Nanobody variants against a TerB family protein

The site on this TerB family tellurite resistance protein from Sphingobacteriaceae posed a problem of mixed chemistry. Its helices and loops placed many carboxylates among aliphatic side chains and a few arginines, so a binder had to cover nonpolar surface while accommodating charges that are costly to take out of water.

Target sequence: MLKRDSLTAQMQQLSHTLAKVKRLIIEDHEPKALEEVIYTLEHYYGTSQKALVAISTDVFMDQIREQAYKAEELNMLAAFLDELAGLNDDEETRKNLWAKVIALYDFIEEEFQTLSFDHIARRNILVRALGME

Starting nanobody: ELQLVESGGGLVQAGGSLTVSCAASGFRSSNAKLGWSRQAPGKERELVAGILGNGETLYADTVKGRFTISRDNAKNTLYLQMNSLKPEDTAMYYCARFKLRGNIEYYEILYWGQGTQVTVSG

Predicted complex (target, then binder):
Amino acid sequence: MLKRDSLTAQMQQLSHTLAKVKRLIIEDHEPKALEEVIYTLEHYYGTSQKALVAISTDVFMDQIREQAYKAEELNMLAAFLDELAGLNDDEETRKNLWAKVIALYDFIEEEFQTLSFDHIARRNILVRALGME
Amino acid sequence: ELQLVESGGGLVQAGGSLTVSCAASGFRSSNAKLGWSRQAPGKERELVAGILGNGETLYADTVKGRFTISRDNAKNTLYLQMNSLKPEDTAMYYCARFKLRGNIEYYEILYWGQGTQVTVSG
Repeated sequence: MLKRDSLTAQMQQLSHTLAKVKRLIIEDHEPKALEEVIYTLEHYYGTSQKALVAISTDVFMDQIREQAYKAEELNMLAAFLDELAGLNDDEETRKNLWAKVIALYDFIEEEFQTLSFDHIARRNILVRALGME
Repeated sequence: ELQLVESGGGLVQAGGSLTVSCAASGFRSSNAKLGWSRQAPGKERELVAGILGNGETLYADTVKGRFTISRDNAKNTLYLQMNSLKPEDTAMYYCARFKLRGNIEYYEILYWGQGTQVTVSG
């Protein structure tokens, strides 16, 4: 990153982008919503849908552990992966990405003990939907 | 203006068949996740069938093997063919634009039409 912003400013910007993605989906602009998600993953998190789908959840979490992300950054990553999964028509891609969302929420709770009620509820829905009880 | 208009509901005997239709207007349905939800009096709404942008179909266990969803992109129309109808299939059927939140059991309805009543007697 060529210009350093505070973590608070960066999270506000990501929150604005996430809200825009959700609005674009409601307005029937899914291709543009997808572009916003992909841009965010590439430019903030240094990853792509292709890279994510190519690796197992275990390998993904090894990479996460190496990056020293704050809890807030991981919460936003999980939110963007969740939107990316919902935008995908391919079942295996959706399952791959949602498994990573579950793993991120588990890691946030284990490492930081700060997982919100909403994220706990979402994590539990995904566990049930994927049959991972 | 964005509209989903259902038609084709009616009264049918148990074991019979019925097709309901949904005309979409104001948007292109070919890339949308579209489906059929239903709500019986006193019961929760449920998504019973969905079709994704790539043509993949999803069915609730309660209707799998009996219901077939299809889409005619040229006519911007969604169909639900219902076979082997049972009294418990009696409900208002809504054409809906939806978002998957996990699987056919975990979804969000973005918007829907006025509905068409299907009543199965006997």

Every structure and binding outcome described here came from computation rather than experiment. Numbering runs sequentially along each chain, not by an antibody scheme, and residues belong to the nanobody unless attributed to the target.

1. R28T, in CDR1, increased predicted affinity over the starting nanobody and was carried forward. The start had no reliable placement on the target, whereas this variant settled with a backbone hydrogen bond between T28 and target D28. A shorter side chain may have let CDR1 approach that loop, although there were no dependable earlier contacts to compare.

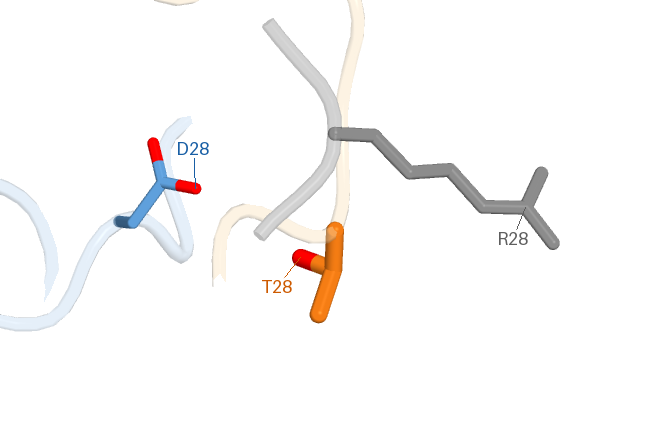
R28T beside target D28, with the old side chain in gray, the new one in orange and target residues in blue. These views use one predicted model apiece and draw its polar contacts as dashes; the text counts only contacts that most of the models share.

2. R97N, in CDR3, produced a large predicted loss. R97 had formed salt bridges with target D28 and E30, and with asparagine there the complex could no longer be modelled with confidence. A short, neutral amide probably replaced neither the reach nor the charge of arginine, and R97 stayed.

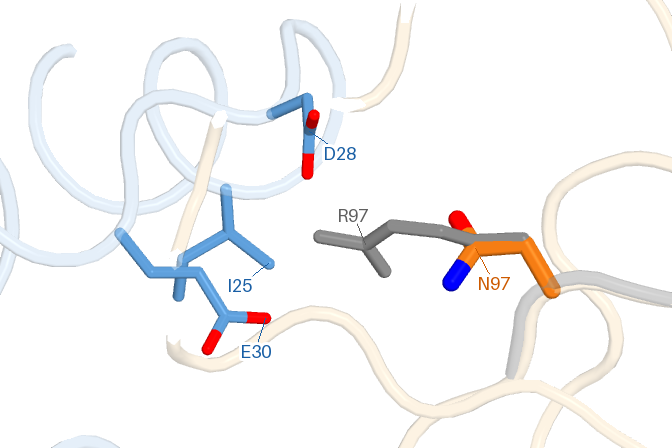
R97N laid onto the earlier design's pose, with target I25, D28 and E30.

3. N54Y, in CDR2, was computed to be strongly unfavorable and was dropped. N54 had rested against target D89, making hydrogen bonds that involved the backbones of both residues. The variant had no well-defined binding mode, suggesting that an aromatic ring did not fit this close, polar contact.

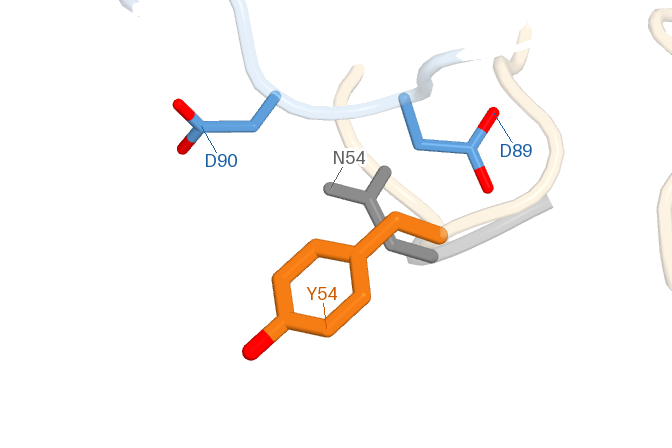
N54Y superimposed on the earlier design's pose, with target D89 and D90.

4. L110H, late in CDR3, gave a predicted gain and joined the best design so far. Leucine had only grazed target I25 and I26, while histidine lay against the second of these. Elsewhere, E56 gained a salt bridge to target R94. R97 lost its bridge to target E30, but gained contact with target D28 and a hydrogen bond to the backbone of target I26. The benefit may have come from both the flat ring's fit and these wider adjustments.

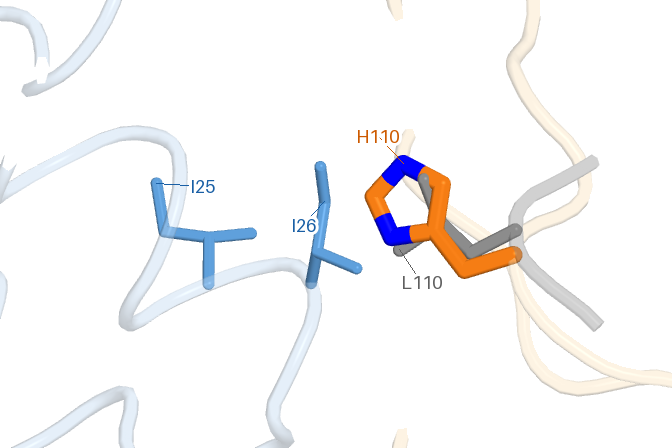
L110H with target I25 and I26.

5. With N54D, predicted affinity decreased, so asparagine was retained. Aspartate preserved the packing and one backbone hydrogen bond with target D89, but lost the other bond and brought two negative charges together. Since the old and new side chains are nearly the same size, repulsion and the loss of the amide donor were the likely causes.

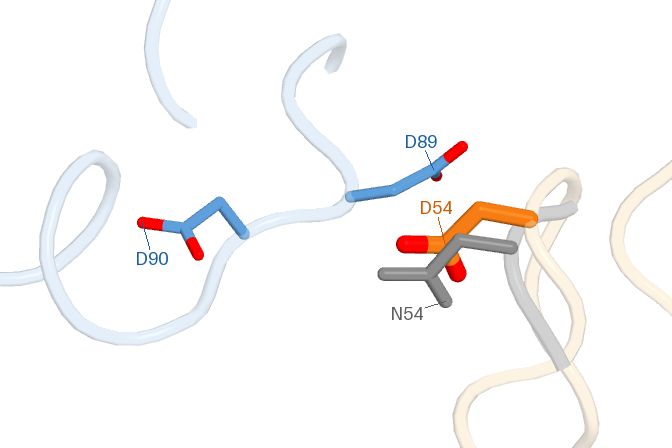
N54D with target D89 and D90.

6. K99R, in CDR3, was predicted to stabilize the complex greatly and was kept. Both residues formed a salt bridge with target E83, but arginine also leaned on target I25. Its longer side chain and broad guanidinium group could span acidic and nonpolar neighbors, though that one added contact was not a full explanation for so large a gain.

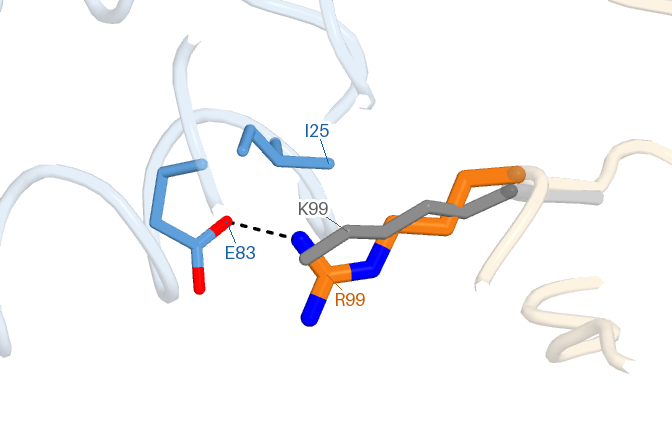
K99R with target I25 and E83.

7. G102V, in the middle of CDR3, sharply decreased predicted affinity and was discarded. Glycine had sat lightly by target W98 and A129, and valine pressed against both, as well as target L130. However, L100 lost contact with target R94, and N103 lost its packing and hydrogen bond with target A129. The branched side chain probably displaced a loop that relied on glycine's small size or backbone freedom.

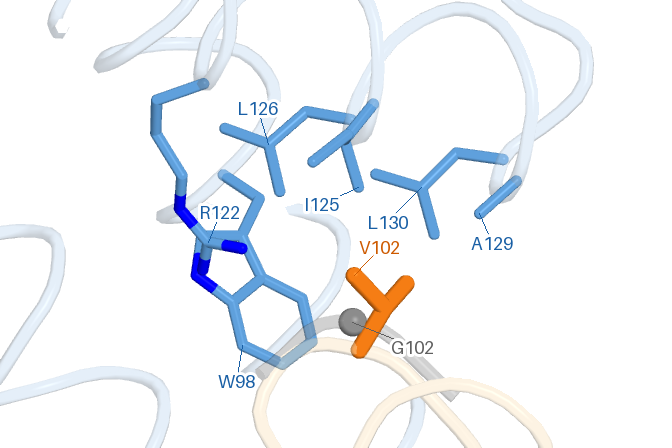
G102V with target W98, R122, I125, L126, A129 and L130.

8. T28L in CDR1 and E56D in CDR2 were together computed to be favorable, and both were carried forward. T28 had by now only skimmed target E27, D28 and H29, and leucine just brushed target D28. Its neighbors did more: F27 settled against target D28 and H29, and S29 gained a hydrogen bond to target D28. E56 had lain near the like charge of target E91, whereas the shorter aspartate made only slight contact with target D89. Either a better-seated CDR1 or reduced repulsion could have contributed, and the variant did not separate them.

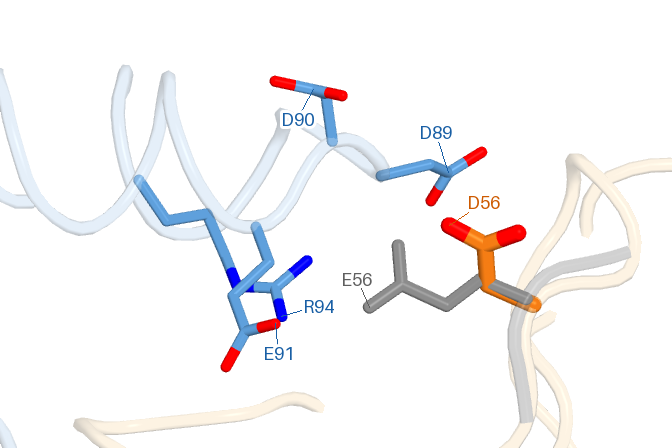
E56D with target D89, D90, E91 and R94.

9. Combining G53Y in CDR2 with R101N in CDR3 led to a large predicted loss, and neither was kept. Position 53 retained its backbone hydrogen bond to target D89. Position 101 retained its own to target R122, but stopped packing against that residue and lost a salt bridge to target D82. Removing the like charge near target R122 and adding contact between R99 and target G86 did not compensate. The missing arginine contacts were a plausible cause, but so was replacing a flexible glycine.

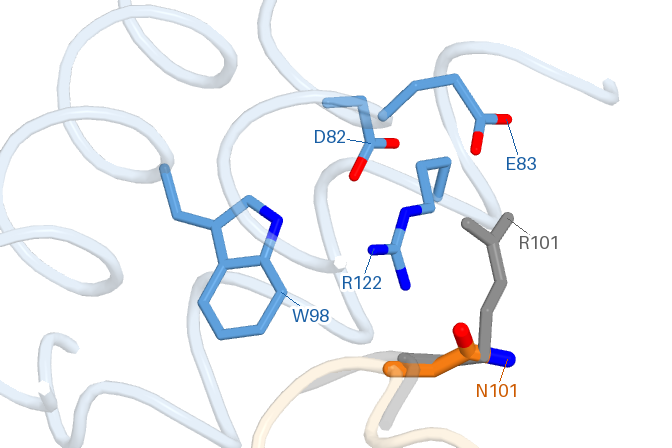
R101N with target D82, E83, W98 and R122.

10. L28Y was predicted to destabilize the complex, so leucine remained. The light contact with target D28 gave way to no consistent contact at all. S29 lost its hydrogen bond to target D28 and N31 left target P31, although R97 regained a salt bridge to target D28. The bulky ring seemed to act indirectly, by unsettling the rest of CDR1.

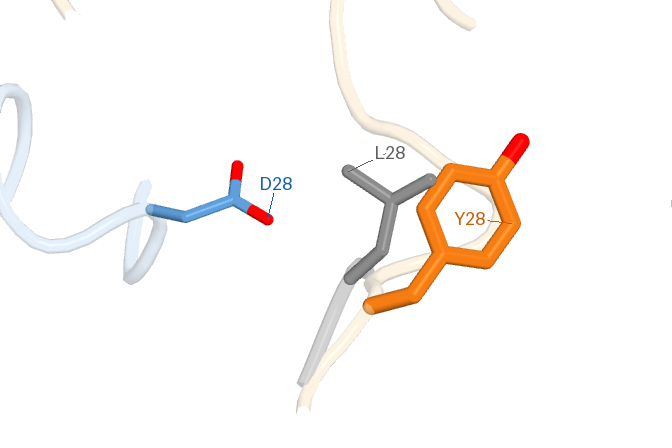
L28Y with target D28.

11. R97S and R101L, both in CDR3, lowered predicted affinity steeply and were set aside. R97 had lain against target D28 and hydrogen-bonded to the backbone of target I25 and I26, none of which serine maintained. L101 held only the backbone hydrogen bond to target R122, losing the packing there and the salt bridge to target D82. A new bond from Y111 to the backbone of target I26 was evidently insufficient. Both changes removed contacts, so the cost could not be assigned to either alone.

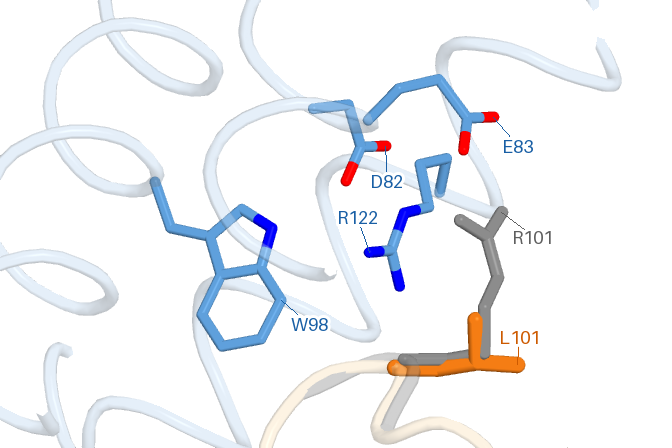
R101L with target D82, E83, W98 and R122.

12. L52N, in CDR2, was computed to be highly unfavorable and was not adopted. Asparagine still rested on target D89, as leucine had, but G53 and N54 lost their backbone hydrogen bonds to that residue, and N54 its packing too. Leucine probably helped hold the turn in the shape those bonds required, which would explain why a nonpolar side chain suited a position beside an acid.

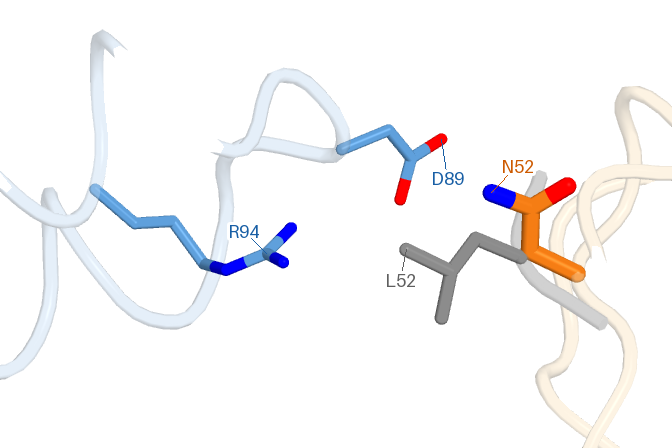
L52N with target D89 and R94.

13. R99S left predicted affinity essentially unchanged, and the best design so far kept arginine. Serine gave up the salt bridge to target E83 and scarcely reached target I25, against which H110 also stopped packing. Meanwhile, R101 picked up a bridge to target E83 and may have compensated. Thus arginine's own contacts at position 99 were dispensable in this background, despite its earlier advantage over lysine.

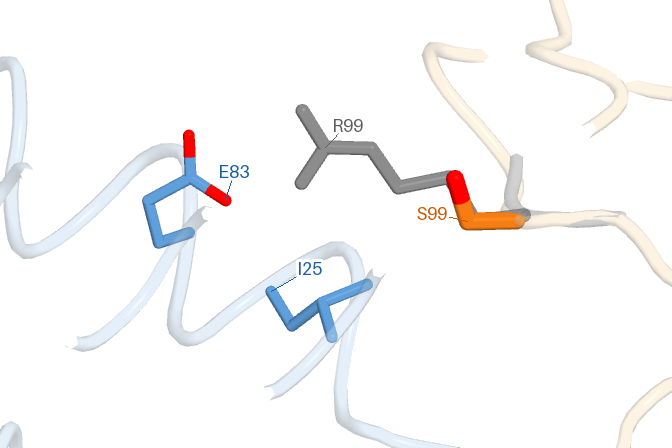
R99S with target I25 and E83.

14. N31L in CDR1, paired with L100Q in CDR3, was predicted to destabilize the complex severely, and both were dropped. N31 had lain against target P31, and L100 against target R94, presumably along the nonpolar part of its side chain. The variant could not be placed reliably, so its contacts could not show which change mattered more.

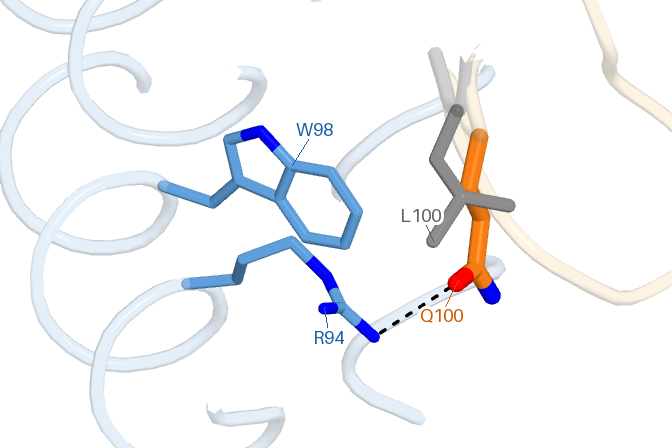
L100Q with target R94 and W98.

15. S29K, in CDR1, brought a predicted loss, leaving serine in place. Serine had made both backbone and side-chain hydrogen bonds to target D28, whereas lysine bonded only to that residue's backbone. F27 came away from target D28 and H29, and N31 from target P31, while R97 recovered its salt bridge to target D28. A small hydroxyl side chain apparently suited this spot better than a long, positive one, even next to a carboxylate.

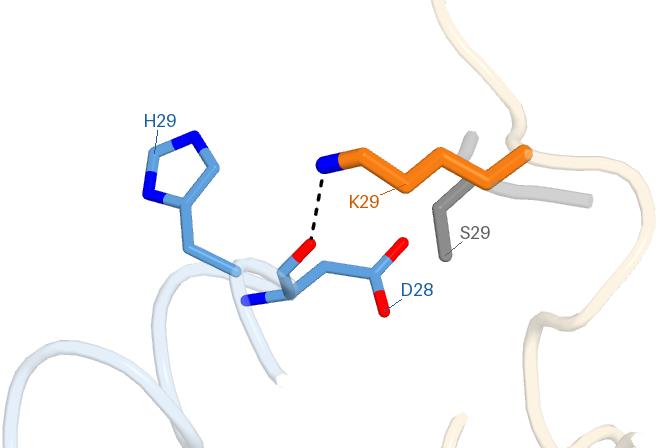
S29K with target D28 and H29.

16. For L28S in CDR1 with Y106F in CDR3, predicted affinity fell a long way, and neither change was retained. Unlike leucine, S28 hydrogen-bonded to target D28, and R97 gained salt bridges to target D28 and E30. Yet S29 lost its bonds to target D28, and F27 lost contact with target H29. Phenylalanine covered target I125, R128 and A129 just as tyrosine had. The contacts pointed toward a rearranged CDR1, but a cost from removing the tyrosine hydroxyl could not be excluded.

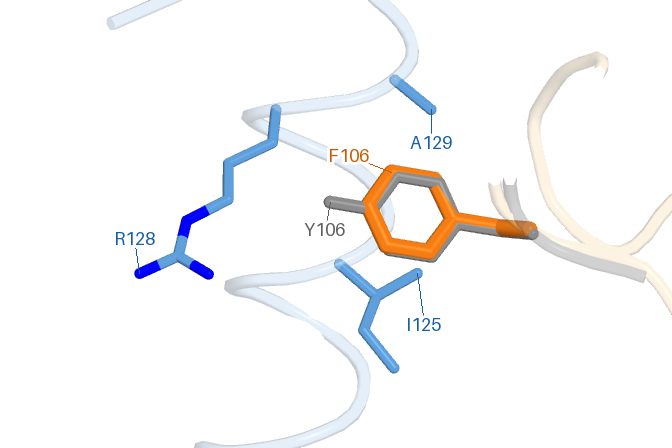
Y106F with target I125, R128 and A129.

17. L28N in CDR1 and N54Y in CDR2 together gave a large predicted loss and were discarded. L28 had brushed target D28, and N54 had packed and hydrogen-bonded with target D89, but the variant had no trustworthy placement. N54Y alone had done the same in an earlier background, so it may have sufficed here, leaving the effect of L28N unknown.

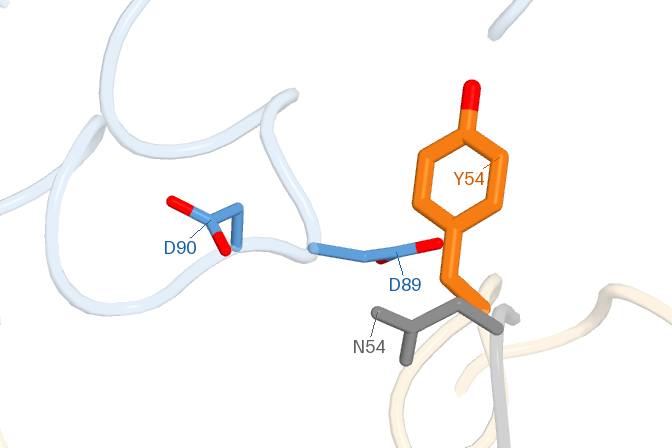
N54Y overlaid on the earlier design's pose, with target D89 and D90.

The best design overall was variant 8, which differed from the start by R28L, E56D, K99R and L110H. Its predicted affinity was far higher, and its interface was modelled with confidence.

Final sequence: ELQLVESGGGLVQAGGSLTVSCAASGFLSSNAKLGWSRQAPGKERELVAGILGNGDTLYADTVKGRFTISRDNAKNTLYLQMNSLKPEDTAMYYCARFRLRGNIEYYEIHYWGQGTQVTVSG

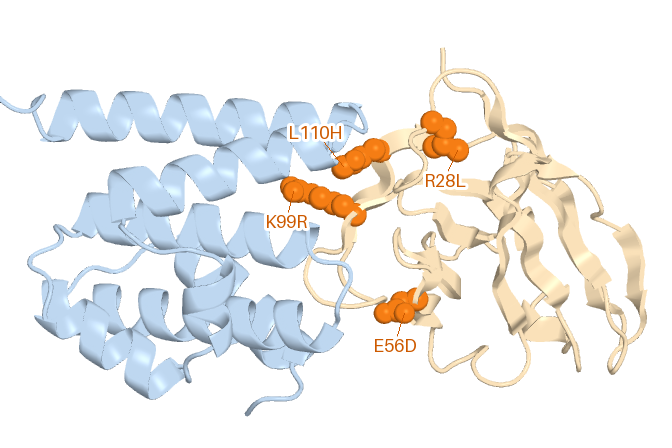
The final complex, with the target in pale blue, the nanobody in pale orange and side chains that differ from the start as orange spheres.

The predictions favored a binder that met the target's acidic loops with compact hydrogen-bonding groups. In CDR1, that meant a small S29 at target D28, flanked by F27 against target D28 and H29 and by N31 against target P31. Leucine at 28 was compatible with this arrangement, and K33 bridged to target E30 and D89. In CDR2, nonpolar L52, the G53 backbone and neutral N54 gathered around target D89.

In CDR3, the predictions favored long, basic side chains among packing residues. R97 reached the backbone of target I25 and I26, R101 paired with target D82, and the more replaceable R99 paired with target E83. H110 covered target I25 and I26, L100 lay on target R94, and N103 and Y106 met the helix around target A129, with glycine preferred at 102. Support for positions 31, 53, 100, 101 and 106 was less direct, because they were changed only in pairs.

The predictions disfavored an acid or aromatic ring at 54, asparagine at 52, tyrosine at 28, lysine at 29, a short neutral residue at 97 and valine at 102. An added contact or salt bridge generally did not pay when neighboring residues lost their hydrogen bonds and packing.